# A nanobody against a Comamonas probable zinc-binding domain-containing protein

The starting design is a 125-residue nanobody whose CDR2 and CDR3 loops rest on a mostly helical surface of the target, a probable zinc-binding domain-containing protein from Comamonas. All structures and binding effects here are computed, and none has been tested experimentally.

Target: MKSNKQRRHEIKQRRWARMEAQREAALRPAMPHGALAADVQRLELIHGAPFWLPGYYVDISYRCCDCGAACVWTAQDQKWWYEQVQGSLYASASRCKDCRARHRAWRQSHCDAAEMAALRALWRARPDASARARVYAALQSKAPDLRSLAAQALAWWWVQFGDKPAHAQLEALSLERSWAPRIDRILRRQVELRPGLHRVCRVVAYPRVTMGAALSGH

Starting nanobody: QVQLVETGGGLVQTGGSLRLSCKASGRTSSIYVMGWFRQAPGKERDFVAKIYLINDFTTYADSVKGRFTISRDNASNMVYLLMNNLKPEDTAVYYCAAGSRLLASSWYVGAYDYWGQGTQVTVSS

This is the structural model for those sequences.
């Protein structure tokens, strides 16, 4: 005669076995013909554990949001984007190749290459008054890449050196709707680049993501 | 979920010292800032001090600068508030707070996701 404790244990074991079998069945490729399997373990490492990681990729037909051209976002390009580029799970293709190229050309024509090079040369060193003035001016630039690099400099100075003026500027920027999500992303990337903080924050460090695919809202 | 438990409150004479402790437990891996607030009877919660866990950067309210020191012990998930040269105006319930934002405005209580139950500090004249 089984005890109530023995019986409860057996019920739990059967439930666990059924759940594990269901999990394994969901991981098996029950995919459409021509679909490309996703590396779910890699995706979980890259993106955390959202409840909707893809199990496979299929070609997605779409229209270019600028010119209306018929486009296909292939399964292979999706796998490359999510698993190698480490692109956001919430991003998708929205423009054709030509309209993406026009947008890239526009960003390049609004680039201040000399000032970008100057900022790259100074921003990882401990700041002095001249470096701070240069970064503050860059925050006001109409070049979006220069504004972004300036914010990265502030984040580096605060995270790495505890720079008080950089902290004050970051705090002020984080109150602005246009800056708040960018500041958060920049800071998380800086934390990922500090090996000792992995143990404290449990943040997984990844290489910088290349923005090669179309992103809505940018 | 994160739980915060404060200890170390009590009664102390003017000019005295106390050290408050806050133990964080639960899913603490997403906590980036911890701090102390205080609330006197009939008043709003006021910022006292905070420490960022990424770089140990500290910020203090002007009223406590030079008298109070916030610190932490990473190994034990403890945050401390050493309060020196206490004044009757420091009498309040002191709350430990923790947040998941990498940057939190000092005076905005909404930047902190988790709160302790509070510990009473009474400074007698």
């Amino acid at each position: 005669m089984k005890s109530n404790k023995q019986r409860r244990h057996e019920i739990k074991q059967r439930r666990w076995a059924r759940m594990e079998a269901q999990r394994e069945a969901a991981l098996r490729p029950a995919m459409p013909h021509g679909a490309l399997a996703a590396d779910v373990q890699r995706l979980e490492l890259i993106h955390g554990a959202p409840f909707w990681l893809p199990g496979y990729y299929v070609d997605i037909s779409y229209r270019c949001c600028d010119c209306g051209a018929a486009c296909v976002w292939t399964a292979q390009d999706q796998k490359w984007w999510y698993e190698q580029v480490q692109g956001s799970l919430y991003a998708s293709a929205s423009r054709c190749k030509d309209c993406r190229a026009r947008h890239r050309a526009w960003r390049q024509s609004h680039c201040d290459a000399a000032e970008m090079a100057a900022l790259r040369a100074l921003w990882r060193a401990r700041p002095d008054a001249s470096a701070r003035a240069r970064v503050y001016a860059a925050l006001q630039s109409k070049a979006p890449d220069l504004r972004s690099l300036a914010a990265q400099a502030l984040a580096w100075w605060w995270v790495q050196f505890g720079d008080k003026p950089a902290h004050a500027q970051l705090e002020a920027l984080s109150l602005e709707r246009s800056w708040a999500p960018r500041i958060d992303r920049i800071l998380r990337r800086q934390v990922e680049l500090r090996p000792g903080l992995h143990r404290v924050c449990r943040v997984v460090a990844y290489p910088r993501v290349t923005m090669g695919a179309a992103l809505s809202g940018h | 979920q994160v739980q915060l438990v404060e200890t170390g409150g009590g009664l102390v004479q003017t000019g005295g010292s106390l050290r408050l402790s806050c133990k964080a437990s639960g899913r603490t891996s997403s906590i980036y800032v911890m701090g102390w607030f205080r609330q006197a009877p009939g008043k709003e919660r006021d910022f006292v001090a905070k420490i960022y866990l990424i770089n140990d950067f500290t910020t203090y309210a002007d009223s406590v600068k030079g008298r109070f020191t916030i610190s932490r012990d990473n190994a034990s998930n403890m945050v401390y508030l050493l309060m020196n040269n206490l004044k009757p105006e420091d009498t309040a319930v002191y709350y430990c707070a923790a947040g998941s934002r990498l940057l939190a405005s000092s005076w905005y209580v909404g930047a902190y996701d988790y709160w302790g139950q509070g510990t009473q500090v009474t400074v007698s004249s």

Numbering is sequential along each chain. In CDR2, Y52, I54 and F57 gather around target W158, N55 hydrogen-bonds to its backbone, and K50 forms a salt bridge with target E171. In CDR3, L102 lies against target L187 and R188, and L103 against target W158 and L170. Each trial modifies the baseline, the best design so far.

## CDR2 beside target W158 and H167

Trial 1 is Y32P/F57M. Y32 grazes target R188 and C201, while F57 covers target W158, G162, K164 and H167. The pair is predicted to be harmful. The nanobody shifts, and M57 keeps only K164 and H167, suggesting that a flexible chain replaces the flat ring poorly.

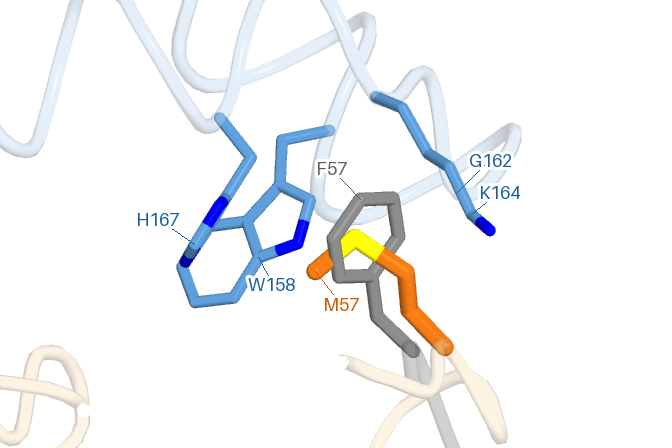
F57M near target W158, G162, K164 and H167, with the old side chain gray, the new one orange and target residues blue. Only one of the repeated predictions is pictured each time, with dashes for its possible hydrogen bonds; the discussion ignores those that don't recur across predictions.

Trial 2, S29D/F57S, replaces the same ring along with S29, which skims target V200, C201 and R202. This is also predicted to be harmful. S57 only brushes target W158 and K164, and binder S106 loses its hydrogen bond to target E171. Serine is probably too small for this patch.

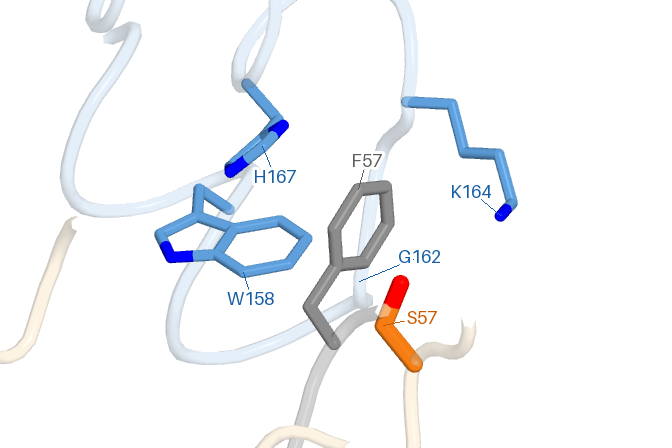
F57S beside target W158, G162, K164 and H167.

Trial 3 makes I31T/N55D. I31 has no stable contact, and N55 bonds to the backbone of target W158. The predicted effect is very harmful, leaving no reliable binding pose. Aspartate lacks asparagine's side-chain hydrogen-bond donor, which may matter here, though I31T could contribute.

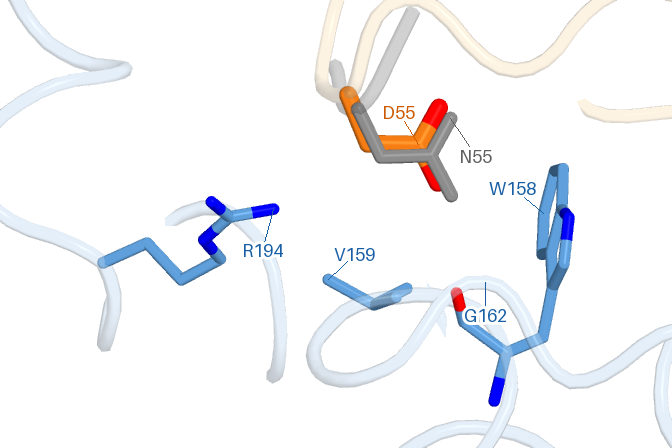
N55D overlaid on the baseline pose, near target W158, V159, G162 and R194.

In trial 4, Y32F/F57Y removes a hydroxyl from peripheral Y32 and adds one to the ring lying across target W158 and H167. It is predicted to be harmful. The pose moves and F32 makes no lasting contact, but Y57 retains the old ring's partners, so the contacts offer no clear explanation.

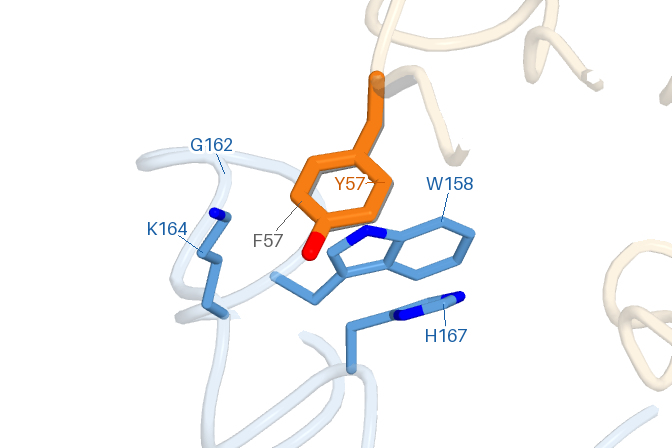
F57Y near target W158, G162, K164 and H167, with the old binder overlaid on the new pose.

Trial 5, F57Y/S100W, changes that ring together with S100, which lightly touches target R188. The combination is predicted to be very harmful, and the nanobody cannot be placed reliably. Tryptophan may be too bulky at position 100, since F57Y kept a pose in trial 4.

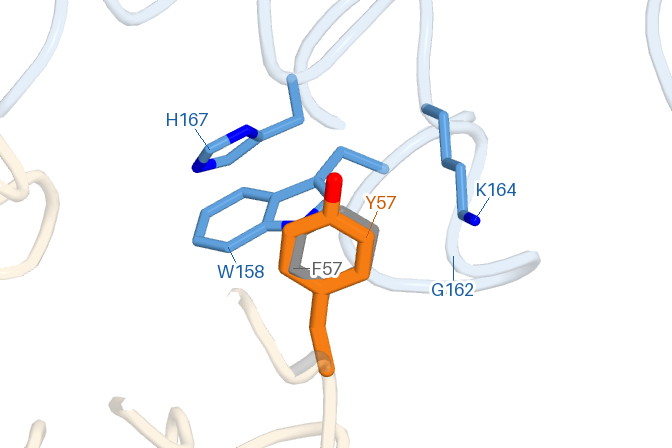
F57Y overlaid on the baseline pose, near target W158, G162, K164 and H167.

## CDR3 and CDR2 along the target helices

Trial 6 applies L103F/A104P to the still unchanged starting design. L103 contacts target W158 and L170, and A104 grazes target E171. The pair is predicted to be helpful and becomes the baseline. F103 keeps the leucine's partners and adds target H167, E171, S174, I183 and L187. Binder N55 and T59 settle against target W158 and H167 respectively, and S100 gains a backbone hydrogen bond with target R188, although S106 loses its bond to E171. The larger ring probably fills the space between helices better. P104 has no stable contact but might stiffen the loop.

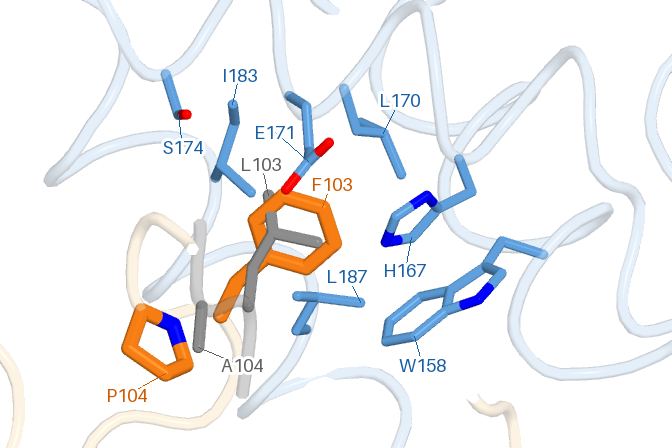
L103F/A104P with target W158, H167, L170, E171, S174, I183 and L187.

Trial 7 is N55G/L102V. N55 now both bonds to and rests against target W158, while L102 meets target L187 and R188. The prediction is very harmful, with no dependable pose. Losing the amide and shortening the leucine may weaken both loops' hold at once.

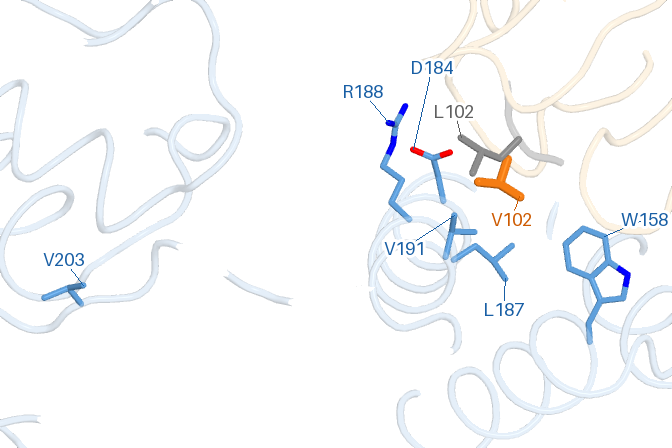
L102V near target W158, D184, L187, R188 and V191.

Trial 8, N55D/S100Y, alters residues hydrogen-bonded to target W158 and R188 respectively. It too is predicted to be very harmful. No credible pose emerges, consistent with either a missing donor at position 55 or crowding at 100.

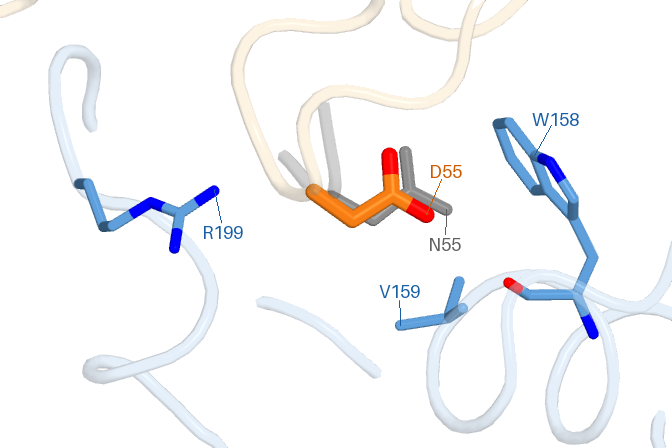
N55D overlaid on the baseline pose, near target W158, V159 and R199.

Trial 9, N55D/F103L, changes the amide at target W158 and the ring spanning target L170, I183 and L187. The result is predicted to be very harmful, and the placement is again uncertain. Because leucine supported a pose in the starting design, N55D is the likelier main cause.

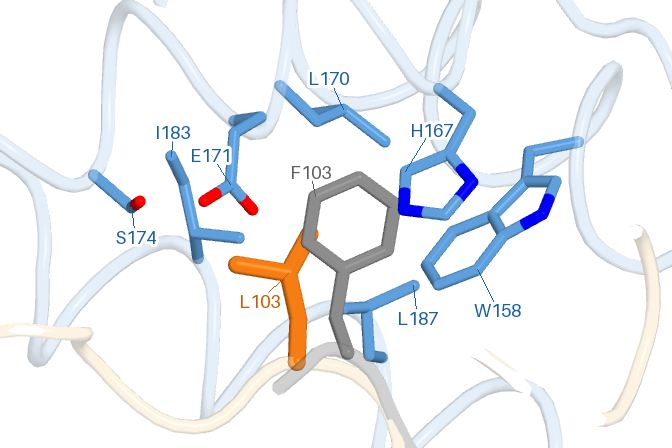
F103L among target W158, H167, L170, I183 and L187.

## CDR1 and neighboring loops

Trial 10 makes S29D/Y52N. S29 brushes target C201, while Y52 lies against target W158 and H167 and hydrogen-bonds to the histidine. These substitutions are predicted to be harmful. In the shifted pose, N52 keeps only W158, the salt bridge from K50 to target E171 breaks, and binder T59 leaves H167. Tyrosine's reach probably helps seat CDR2.

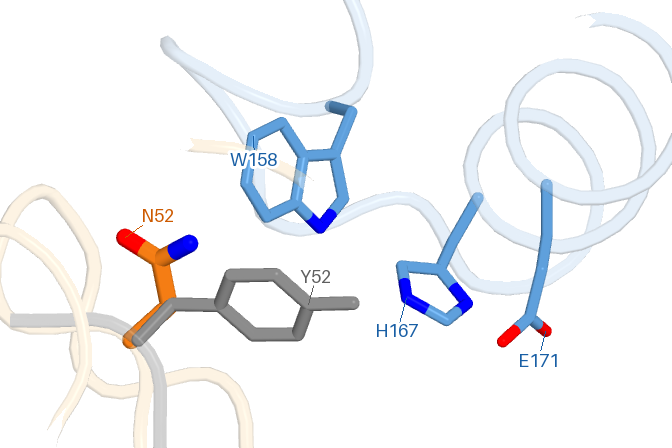
Y52N beside target W158, H167 and E171.

Trial 11 is Y32N/G99S. In this baseline, Y32 rests on target R202 and V203 and bonds to their backbone, while G99 has no stable contact. The pair is predicted to be helpful and is carried forward. Neither new residue holds the target steadily, but the nanobody shifts and S106 regains its backbone hydrogen bond with target E171. The benefit may be indirect, through loop positioning, and cannot be assigned to either substitution.

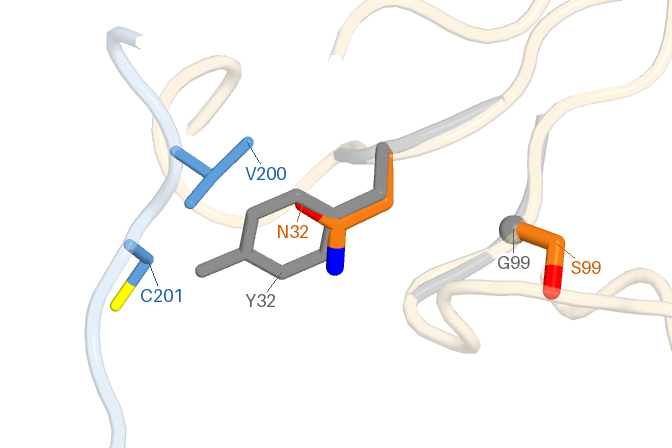
Y32N/G99S with target V200 and C201, the old binder overlaid on the new pose.

## The hydrophobic center and its rim

Trial 12, F103A/V109N, replaces the ring between the target helices and a valine with no lasting contact. It is predicted to be very harmful. No trustworthy pose remains, plausibly because alanine leaves the ring's space empty, though V109N could also disturb CDR3.

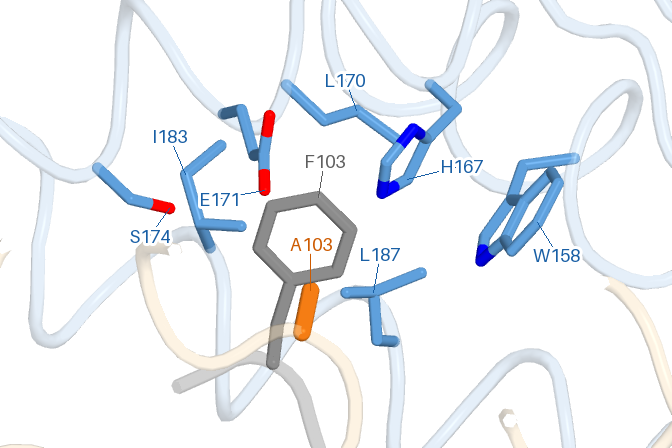
F103A among target W158, H167, L170, I183 and L187.

Trial 13, R101M/F103L, changes the same ring and R101, which skims target D184 and R188. The predicted effect is harmful. The pose shifts, M101 reaches target W16, and L103 retains only target W158, L170 and L187. Backbone hydrogen bonds linking L102 to target D184 and S106 to target E171 disappear. Leucine likely seats CDR3 less fully.

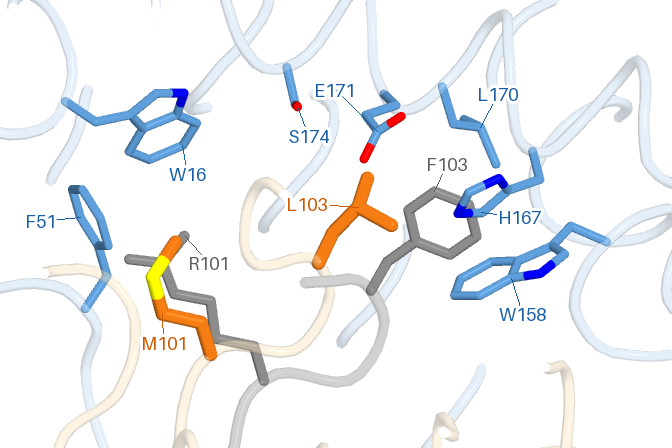
R101M/F103L with target W16, F51, W158, H167 and L170.

Trial 14 makes N32H/Y108G at positions without stable target contacts. The change is predicted to be harmless but brings no gain, so the baseline stays. The pose moves, H32 grazes target R188, and G108 remains unengaged. Both positions seem to contribute little directly.

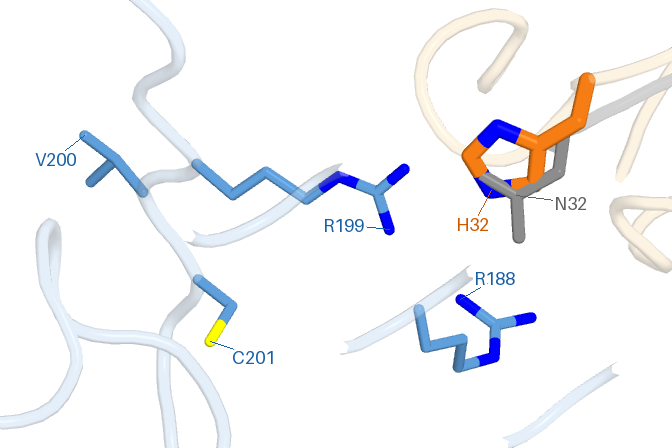
N32H near target R188, R199, V200 and C201.

Trial 15 is I54T/Y108W. I54 now sits against target V159 and V191, and Y108 has no steady partner. Together they are predicted to be harmful. The nanobody shifts, T54 keeps only V191, and W108 finds no lasting contact. A smaller, more polar side chain probably suits these valines less well.

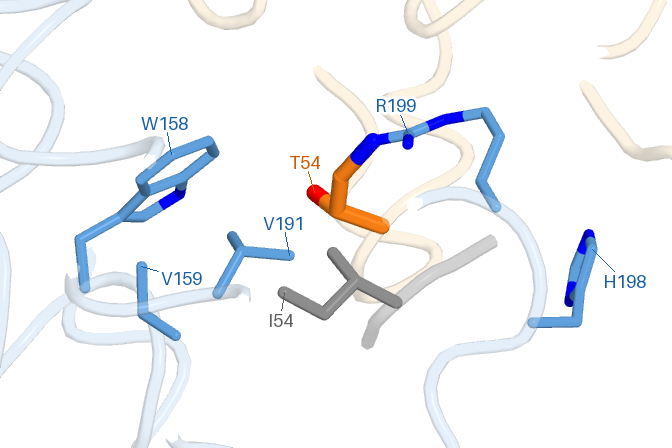
I54T near target W158, V159 and V191.

Trial 16, F103L/P104V, replaces the central ring and the adjacent proline, which has no stable contact. It is predicted to be harmful. In the altered pose, L103 reaches only target W158 and L170, and V104 brushes target E171. Binder S105 gains target L175, but N55, T59 and L102 each lose an interaction. This again suggests that leucine underfills the site.

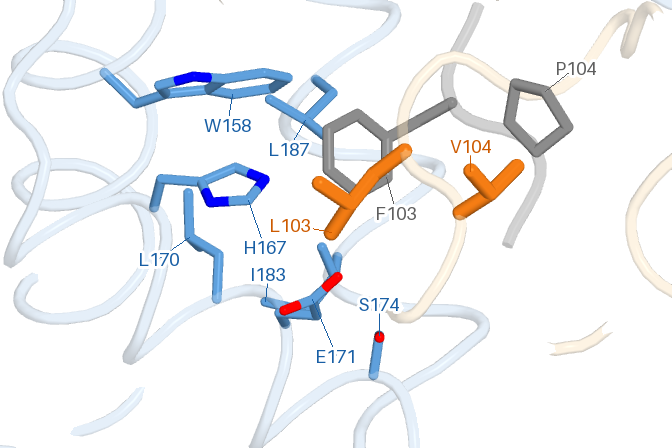
F103L/P104V with target W158, H167, L170, E171, I183 and L187.

## The whole interface

The best design comes from trial 11 and carries Y32N/G99S/L103F/A104P. Together these substitutions are predicted to be very helpful relative to the start, and the interface is modeled with moderate confidence.

Final nanobody: QVQLVETGGGLVQTGGSLRLSCKASGRTSSINVMGWFRQAPGKERDFVAKIYLINDFTTYADSVKGRFTISRDNASNMVYLLMNNLKPEDTAVYYCAASSRLFPSSWYVGAYDYWGQGTQVTVSS

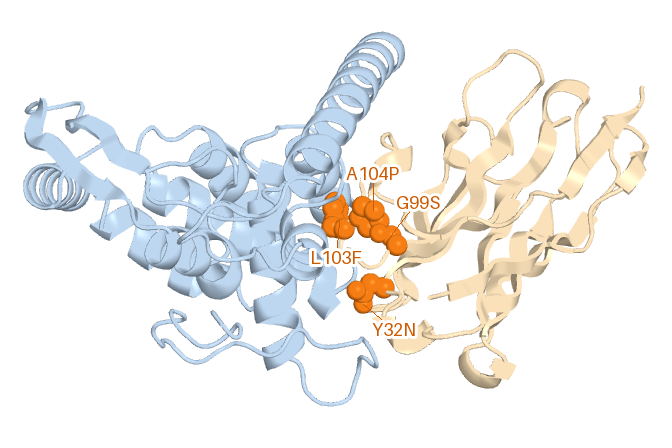
The final complex, with the target pale blue, the binder pale orange and side chains that differ from the start as orange spheres.

Because every trial paired substitutions, preferences at single positions are inferences. The predictions favor aromatic rings around target W158 and H167: phenylalanine at binder positions 103 and 57, and a hydrogen-bonding tyrosine at 52. Beside them, they favor aliphatic I54 against target V159 and V191, L102 against target L187 and R188, and the neutral amide of N55 at the W158 backbone. In the best model, binder K50 and S106 also give target E171 polar partners, T59 meets target H167, and W107 covers target L175, while positions 32 and 108 appear more tolerant. The predictions argue against smaller side chains at 52, 54, 57, 102 or 103, tyrosine at 57, aspartate or glycine at 55, and bulky aromatics at 100.